The target is the ribosomal protein eL8/eL30/eS12/Gadd45 domain-containing protein of Ligilactobacillus pobuzihii.

Target sequence: MRARKVITGTDTVLKQVRARQVVLVFVANNCAENTRKRFNDKCRSYDISLSQVYSEREISTAIGQKRSVIAVTDKGFGRKMLELLST

Starting nanobody, numbered sequentially along the chain: QVQLVESGGGSVQAGGSLRLSCAASGVTGRIYEMGWFRQAPGKQREFVAAISSSNGNTYYADSVKGRFTITRDNAKNTMYLQMDSLKPEDTAVYYCNAQIEGRLGILFNYWGQGTQVTVSS

Co-folded model of the target and the binder:
Amino acid sequence: MRARKVITGTDTVLKQVRARQVVLVFVANNCAENTRKRFNDKCRSYDISLSQVYSEREISTAIGQKRSVIAVTDKGFGRKMLELLST
Amino acid sequence: QVQLVESGGGSVQAGGSLRLSCAASGVTGRIYEMGWFRQAPGKQREFVAAISSSNGNTYYADSVKGRFTITRDNAKNTMYLQMDSLKPEDTAVYYCNAQIEGRLGILFNYWGQGTQVTVSS
């Protein structure tokens, strides 16, 4: 169920960012700096929002799997969420 | 609301210099990072340079390292890109970008209208 609105994994998320299939990315704040920078730069290139507010533990707990990078793919859900959070 | 206005673009011979400016206005949130991206016709927008608001660290694409220098005047909320030793490959529309923090630490992207830089050989 959650997998239809969220994808996970560093390479998978980057691929979908390039395909413009993602509306919001979360990168764990305790990832290596070059990983965080890589995602930040790539997301900006494709005009995708990014957050580094959560640790790997927090992301993993939220999705029930050990992951450091996740992305929201559902455009309706994602746009609504971003609209509400931009205030 | 948030507006980014670029200036300083133009035409220059290879080996020349240009200085781009980006003035930010209407910012109500915290700026996380400001930077420059560029886009040549038919190509994907690419990262050029950025400066972090939290620690002042600067970052550059490999293709511009040693030739471009990014700076920021916090008092004026203005960012600059000094572009030296320009090459024809630097020809592109240059876009100012600001990441402004919202809720859940989401970095929202804001863009200027772009300024053309043309480098002829």

Every structure and every effect on binding here is a computed prediction, not a measurement.

The first design is N97→P, in the nanobody's CDR3, where the asparagine hydrogen-bonds to R44 on a target helix. With proline there, the binder may well bind far less avidly than the starting sequence, our reference. No reliable pose emerges. Proline cannot make that side-chain bond and lacks a backbone NH, so it may cost both the contact and the local fold.

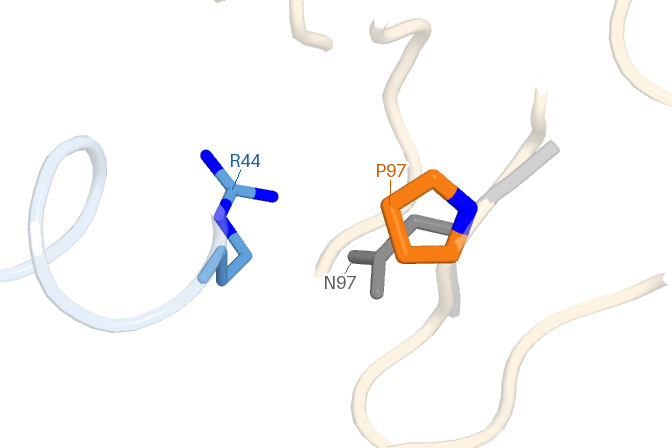
N97→P laid onto the reference pose beside target R44, with the old side chain gray, the new one orange and the target blue. Here and below, any dashes link polar atoms that lie close in one sampled model; some don't hold up in repeat predictions, and the text doesn't count them.

F108→I changes a CDR3 phenylalanine that packs against target L82 and S86. With it introduced, the predicted affinity rises, and this design becomes the reference. The isoleucine itself makes no persistent target contact. Elsewhere, binder R45 gains a salt bridge to D47 and a hydrogen bond to the backbone of R44, and Q99 bonds to R44, while Y32 and R103 lose hydrogen bonds. Removing the ring probably lets the binder settle differently.

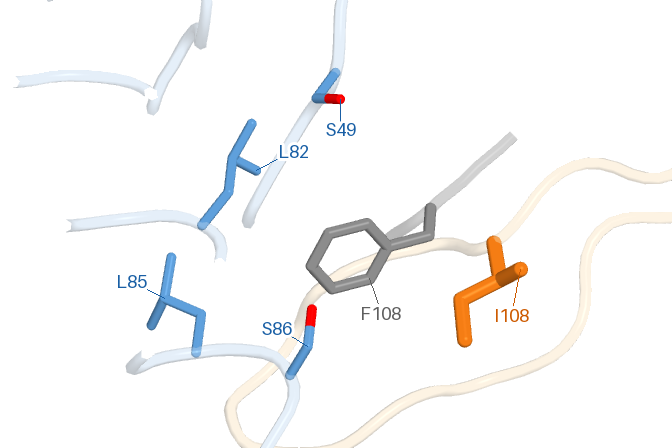
F108→I with target S49, L82, L85 and S86.

Next comes E33→D + L107→A. Binder E33, in CDR1, forms salt bridges with target K37 and R44, close to the like-charged D41; L107, in CDR3, pairs its backbone with target L50. This design appears in the prediction to fall far short of the reference, and it has no dependable pose. The shorter acid may struggle to reach its partners, but either substitution could contribute.

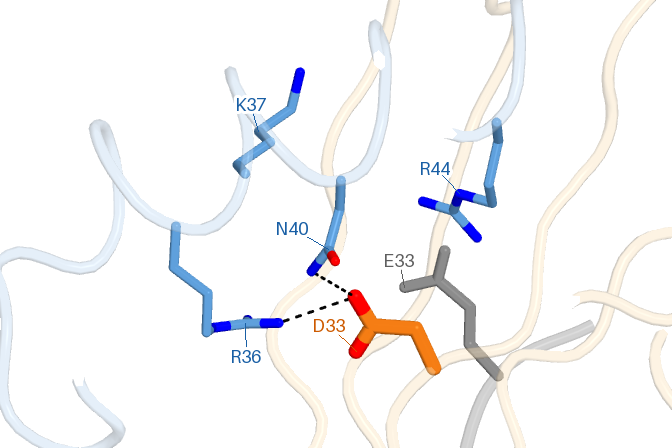
E33→D with target R36, K37, N40 and R44.

N97→Y puts an aromatic ring in place of the amide that bonds to target R44. The computed effect on binding is strongly detrimental, and the complex is no longer placed with confidence. Tyrosine can hydrogen-bond, but its hydroxyl lies much farther from the backbone, so I suspect this site needs a compact side chain.

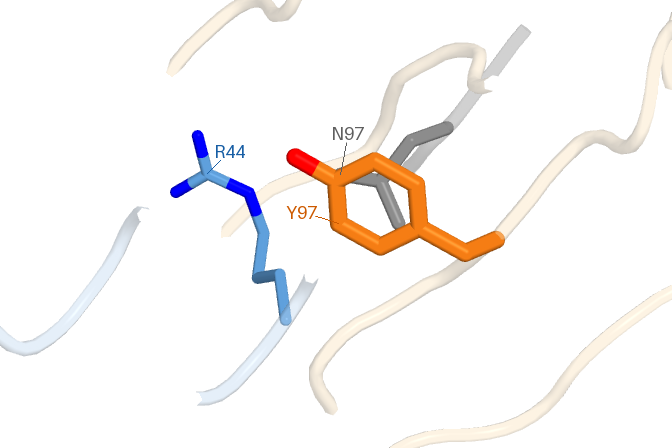
N97→Y with target R44.

E33→D on its own shortens the binder's link to target K37 and R44 by a methylene. The binder is now expected to bind less avidly than the reference. Aspartate keeps the salt bridge to R44 but loses K37. Since the charge is unchanged, reach is the likely issue: glutamate is long enough to serve both basic residues.

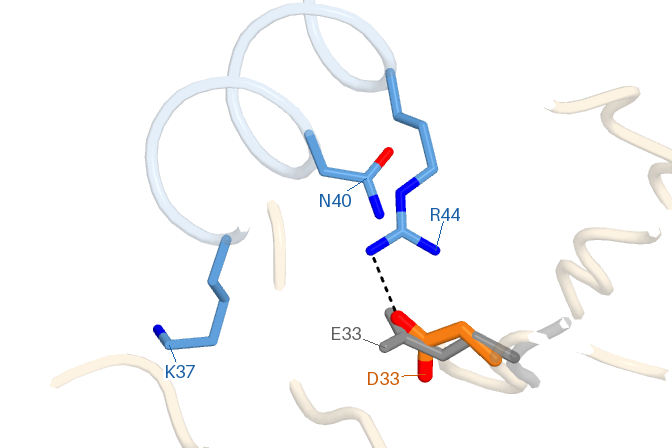
E33→D with target K37, N40 and R44.

A50→F + N57→F alters CDR2, where A50 only grazes target K37 and N57 only grazes the target's own E33. With these rings introduced, the modelled affinity falls steeply, leaving no trustworthy pose. A light contact need not mean spare room, and either phenylalanine could crowd this charged helix.

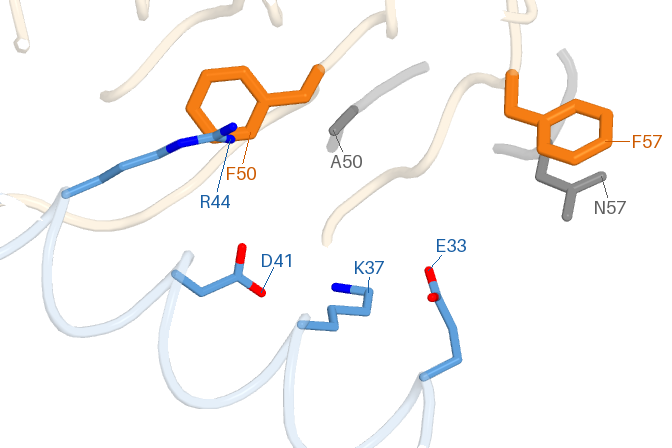
A50→F + N57→F with target E33, K37, D41 and R44.

In Y32→F + L104→I, the CDR1 tyrosine lies at the fringe of target N40 and Q52, while the CDR3 leucine packs on V53 and L85 and hydrogen-bonds to S51 through its backbone. The design is predicted to roughly match the reference, which stays. F32 remains peripheral, and I104 keeps L85 but gives up V53 and S51, so those contacts seem dispensable here.

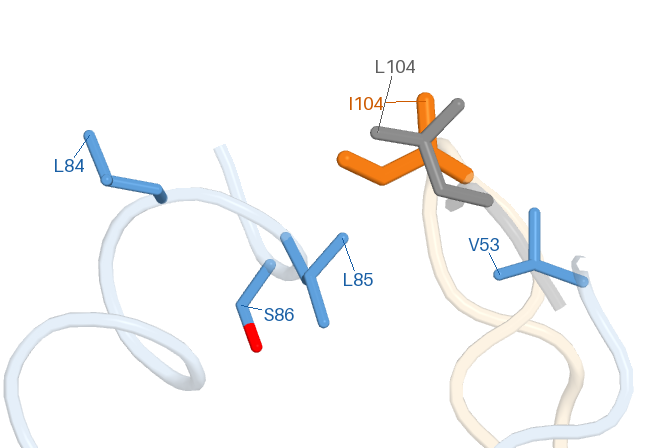
L104→I with target V53, L84, L85 and S86.

I106→N + L107→S makes a stretch of CDR3 polar. I106 brushes target L50, S51, L82, L85 and S86, and L107 pairs with the L50 backbone. The predicted effect is severely unfavorable, and no convincing pose remains. Asparagine may suit the leucine-rich surface poorly, or serine may loosen the paired backbone; this design cannot separate the two.

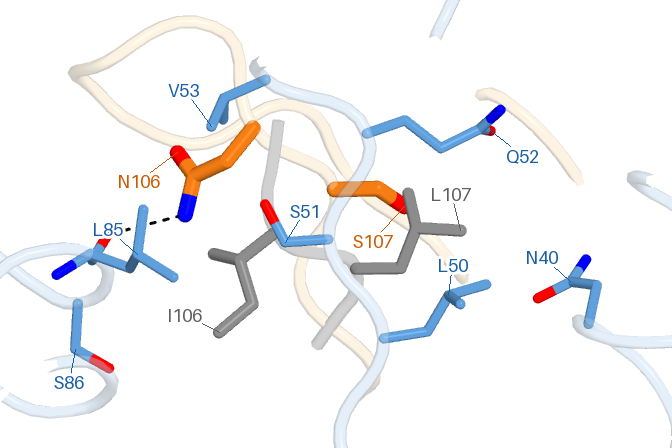
I106→N + L107→S with target N40, L50, S51, Q52, V53, L85 and S86.

N97→W + L104→W replaces the binder's partner for target R44 and the leucine lying against V53 and L85. The binder may well bind much less avidly, and its placement becomes uncertain. Given the tyrosine result, bulk at 97 could be explanation enough, so we learn little about tryptophan at 104.

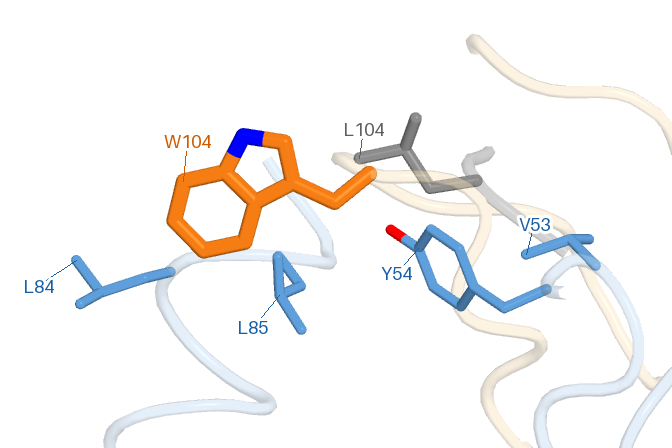
L104→W with target V53, Y54, L84 and L85.

L104→V + G105→E changes that same leucine and the neighboring CDR3 glycine, whose backbone pairs with target Q52. The computed affinity drops sharply. V104 still packs on V53 and L85, and Y32 picks up R36, but the backbone bonds to S51 and Q52 are gone, with E105 only skimming N29, S51, Q52 and V53. As the S51 bond was lost earlier without evident cost, glutamate is the likelier culprit.

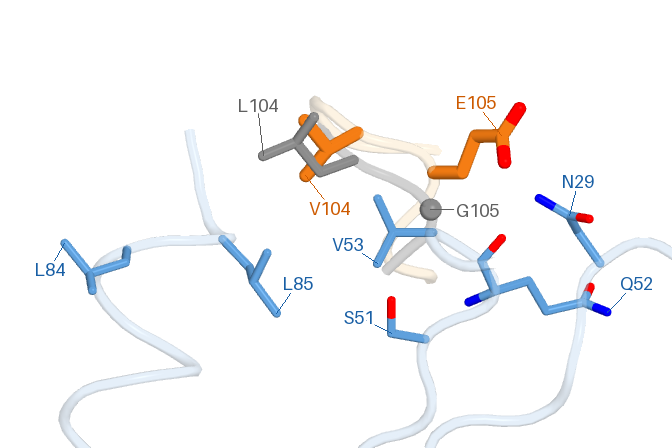
L104→V + G105→E with target N29, S51, Q52, V53, L84 and L85.

Y59→F + G105→N removes the hydroxyl of a CDR2 tyrosine that hydrogen-bonds to target E33 and packs on K37, and again replaces the glycine paired with Q52. In the prediction, this design underperforms the reference. F59 packs on E33 and K37 without the hydrogen bond, while N105 keeps the backbone pairing and rests against Q52. The cost could lie in the missing hydroxyl or in lost glycine flexibility.

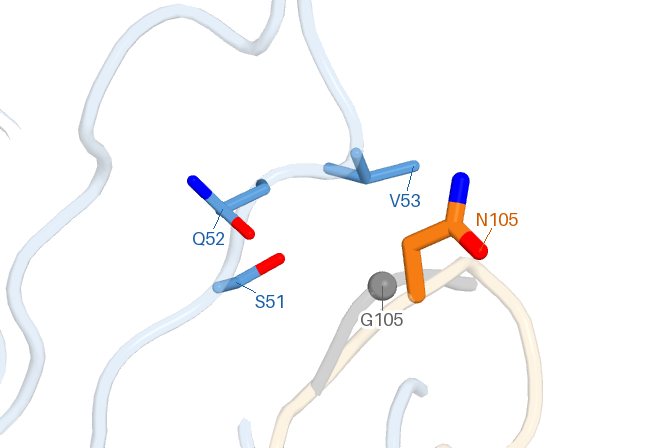
G105→N with target S51, Q52 and V53.

Y59→K changes only the tyrosine that meets target E33 and K37. Its modelled effect on binding is heavily detrimental, with no reliable pose. Although lysine could in principle pair with target E33, it removes the flat packing surface and brings a positive charge toward K37, which probably outweighs any gain.

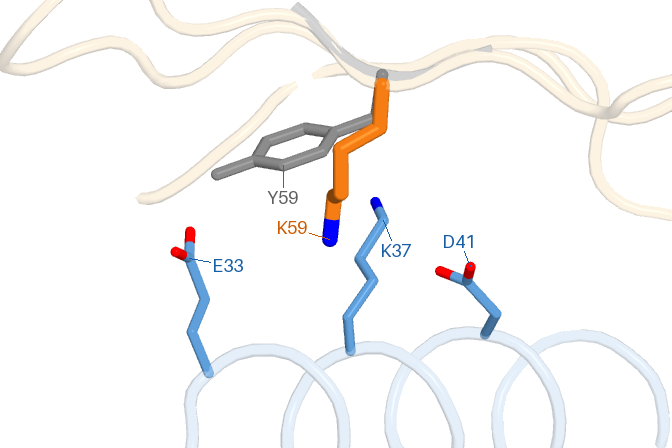
Y59→K laid onto the reference pose, with target E33, K37 and D41.

Y59→I + L104→M puts aliphatic replacements at the ring against target K37 and the leucine against V53 and L85. The binder is expected to bind far less avidly, and the model cannot settle on a complex. Methionine is a fairly mild exchange for leucine, so I lean toward the lost ring as the cause, though it is not isolated.

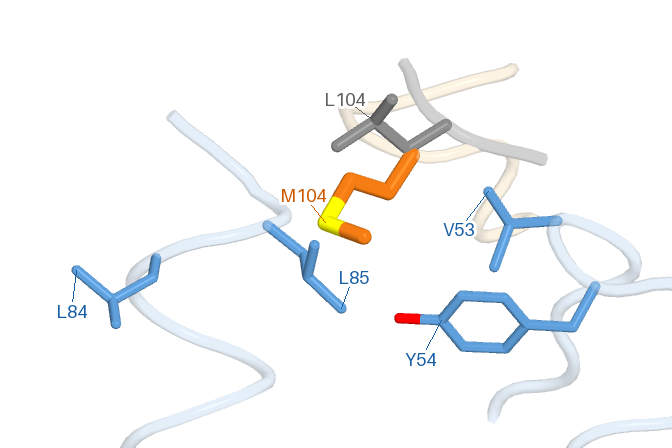
L104→M with target V53, Y54, L84 and L85.

A50→G + Y59→W removes the methyl that grazes target K37 and enlarges the ring that contacts E33 and K37. The predicted affinity rises, and both substitutions pass into the new reference. W59 packs on E33 and K37 without tyrosine's hydrogen bond, G50 has no lasting target contact, and Y32 regains its bond to Q52. Glycine may make room for the broader ring, but the credit belongs to the pair.

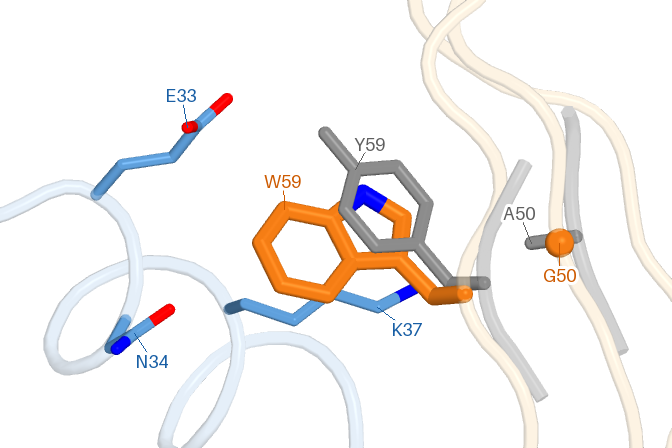
A50→G + Y59→W with target E33, N34 and K37.

Y32→F + G105→K acts on residues that both now hydrogen-bond to target Q52, the glycine through its backbone. This design appears, by prediction, weaker than the reference. F32 loses its bond and packs on R36; K105 keeps the pairing and packs on Q52 and V53. L107 gains packing on L50, but Q99 loses its bond to R44. The added packing apparently fails to offset lost polar contacts or a stiffer loop.

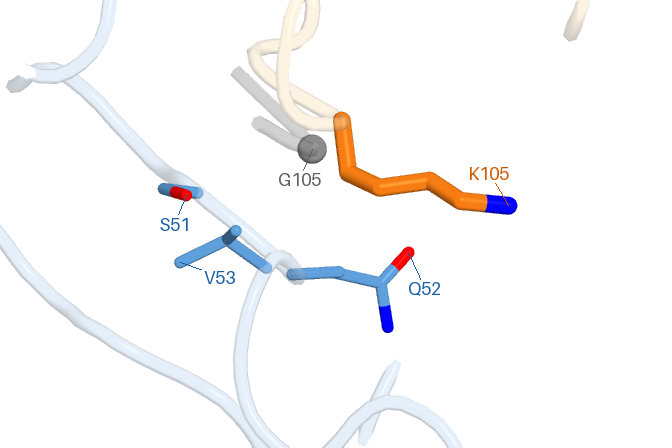
G105→K with target S51, Q52 and V53.

E33→R + R103→L reverses the binder's charge facing target K37 and R44, and replaces a CDR3 arginine that in this reference hydrogen-bonds to the L84 backbone and to T87, on which it also packs. The computed effect is very unfavorable, and no credible pose survives. Repulsion between R33 and the basic target residues is the obvious suspect, though leucine may contribute.

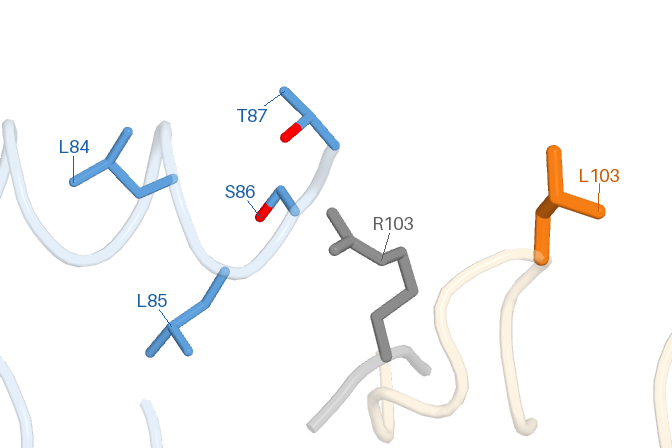
R103→L laid onto the reference pose, with target L84, L85, S86 and T87.

Q99→N + R103→Y shortens the CDR3 glutamine that bonds to target N40 and R44, and exchanges the arginine at L84 and T87. The binder may well bind much as before, and the reference is unchanged. N99 still bonds to N40 and packs on R44, though without a hydrogen bond there, while Y103 hardly reaches S86. The arginine's contacts therefore look expendable, which strengthens the case against R33.

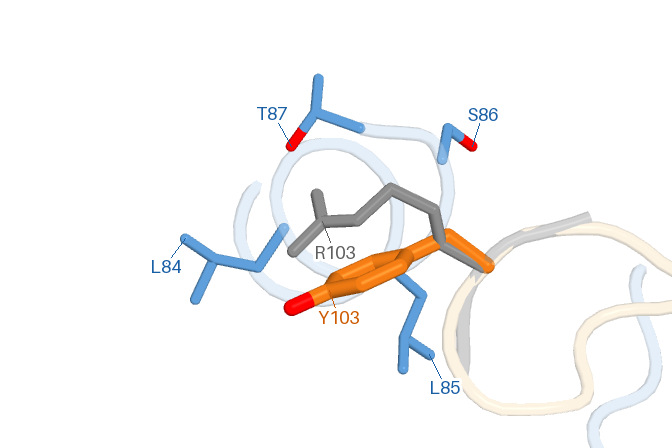
R103→Y with target L84, L85, S86 and T87.

N97→D + G105→Y replaces the amide bonded to target R44 and the glycine paired with Q52. The modelled affinity falls a long way, and the pose is unresolved. Aspartate might seem a natural partner for arginine, but it lacks the amide's donor group and could be partly buried. A ring at 105 could equally distort the loop, so the cause remains open.

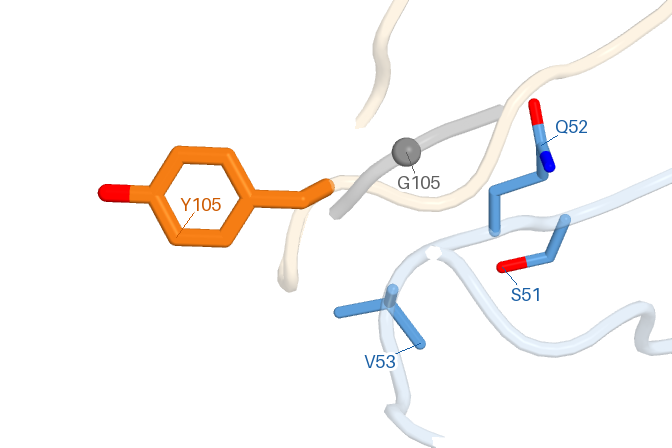
G105→Y with target S51, Q52 and V53.

W59→Y + L107→D returns tyrosine to the site that packs on target E33 and K37, and puts an acid where leucine pairs with the L50 backbone. The design is predicted to outbind the reference and takes its place. Y59 restores the hydrogen bond to target E33. D107 keeps the pairing, packs on L50 and Q52, and hydrogen-bonds to Q52. Around them, Q99 moves from R44 to Q52, Y32 loses its Q52 bond, E101 packs on V53, and the L104 backbone bonds to Y54. A reorganized polar network plausibly explains the gain, though neither substitution is isolated.

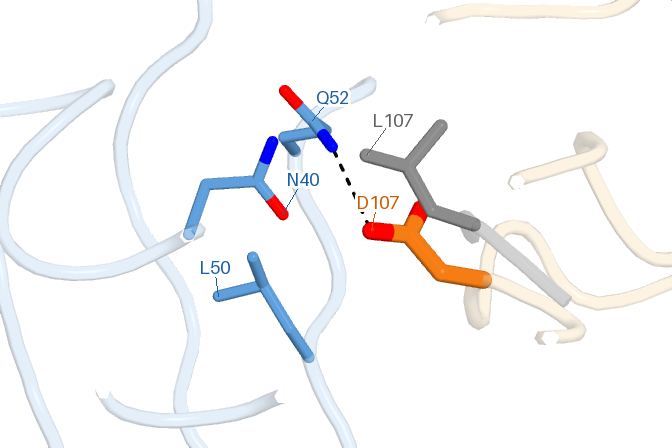
L107→D with target N40, L50 and Q52.

That design is the best overall. It carries A50→G + L107→D + F108→I relative to the start, has a confidently modelled interface, and is predicted to bind far better than the starting nanobody.

Final sequence: QVQLVESGGGSVQAGGSLRLSCAASGVTGRIYEMGWFRQAPGKQREFVAGISSSNGNTYYADSVKGRFTITRDNAKNTMYLQMDSLKPEDTAVYYCNAQIEGRLGIDINYWGQGTQVTVSS

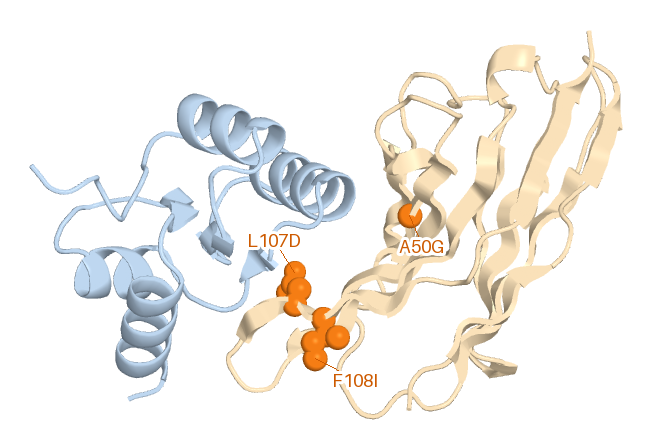
The final complex, with the target pale blue, the binder pale orange and side chains that differ from the start as orange spheres.

Against the target helix bearing K37 and R44, the predictions favor glutamate at binder position 33, asparagine at 97, and an aromatic ring at 59, either tyrosine or tryptophan in the company of G50. The framework supports this face, with binder F37 and W111 on R44, F47 on K37 and D41, Q44 bonded to R20, and R45 paired with D47, although none of these was varied.

Along target L50 to Y54, they favor a CDR3 that bonds through its backbone, with glycine at 105, a hydrophobic I106 against L24 and L82, and an aspartate at 107 that can bond to Q52. Isoleucine is preferred to phenylalanine at 108, an amide at 99 keeps the bond to N40, and 103 and 104 tolerate some change. The predictions argue against shortening or reversing the acid at 33, proline or bulk at 97, and losing the ring at 59. Phenylalanines at 50 and 57 and side chains at 105 also look unfavorable, though these were only ever tried alongside another substitution.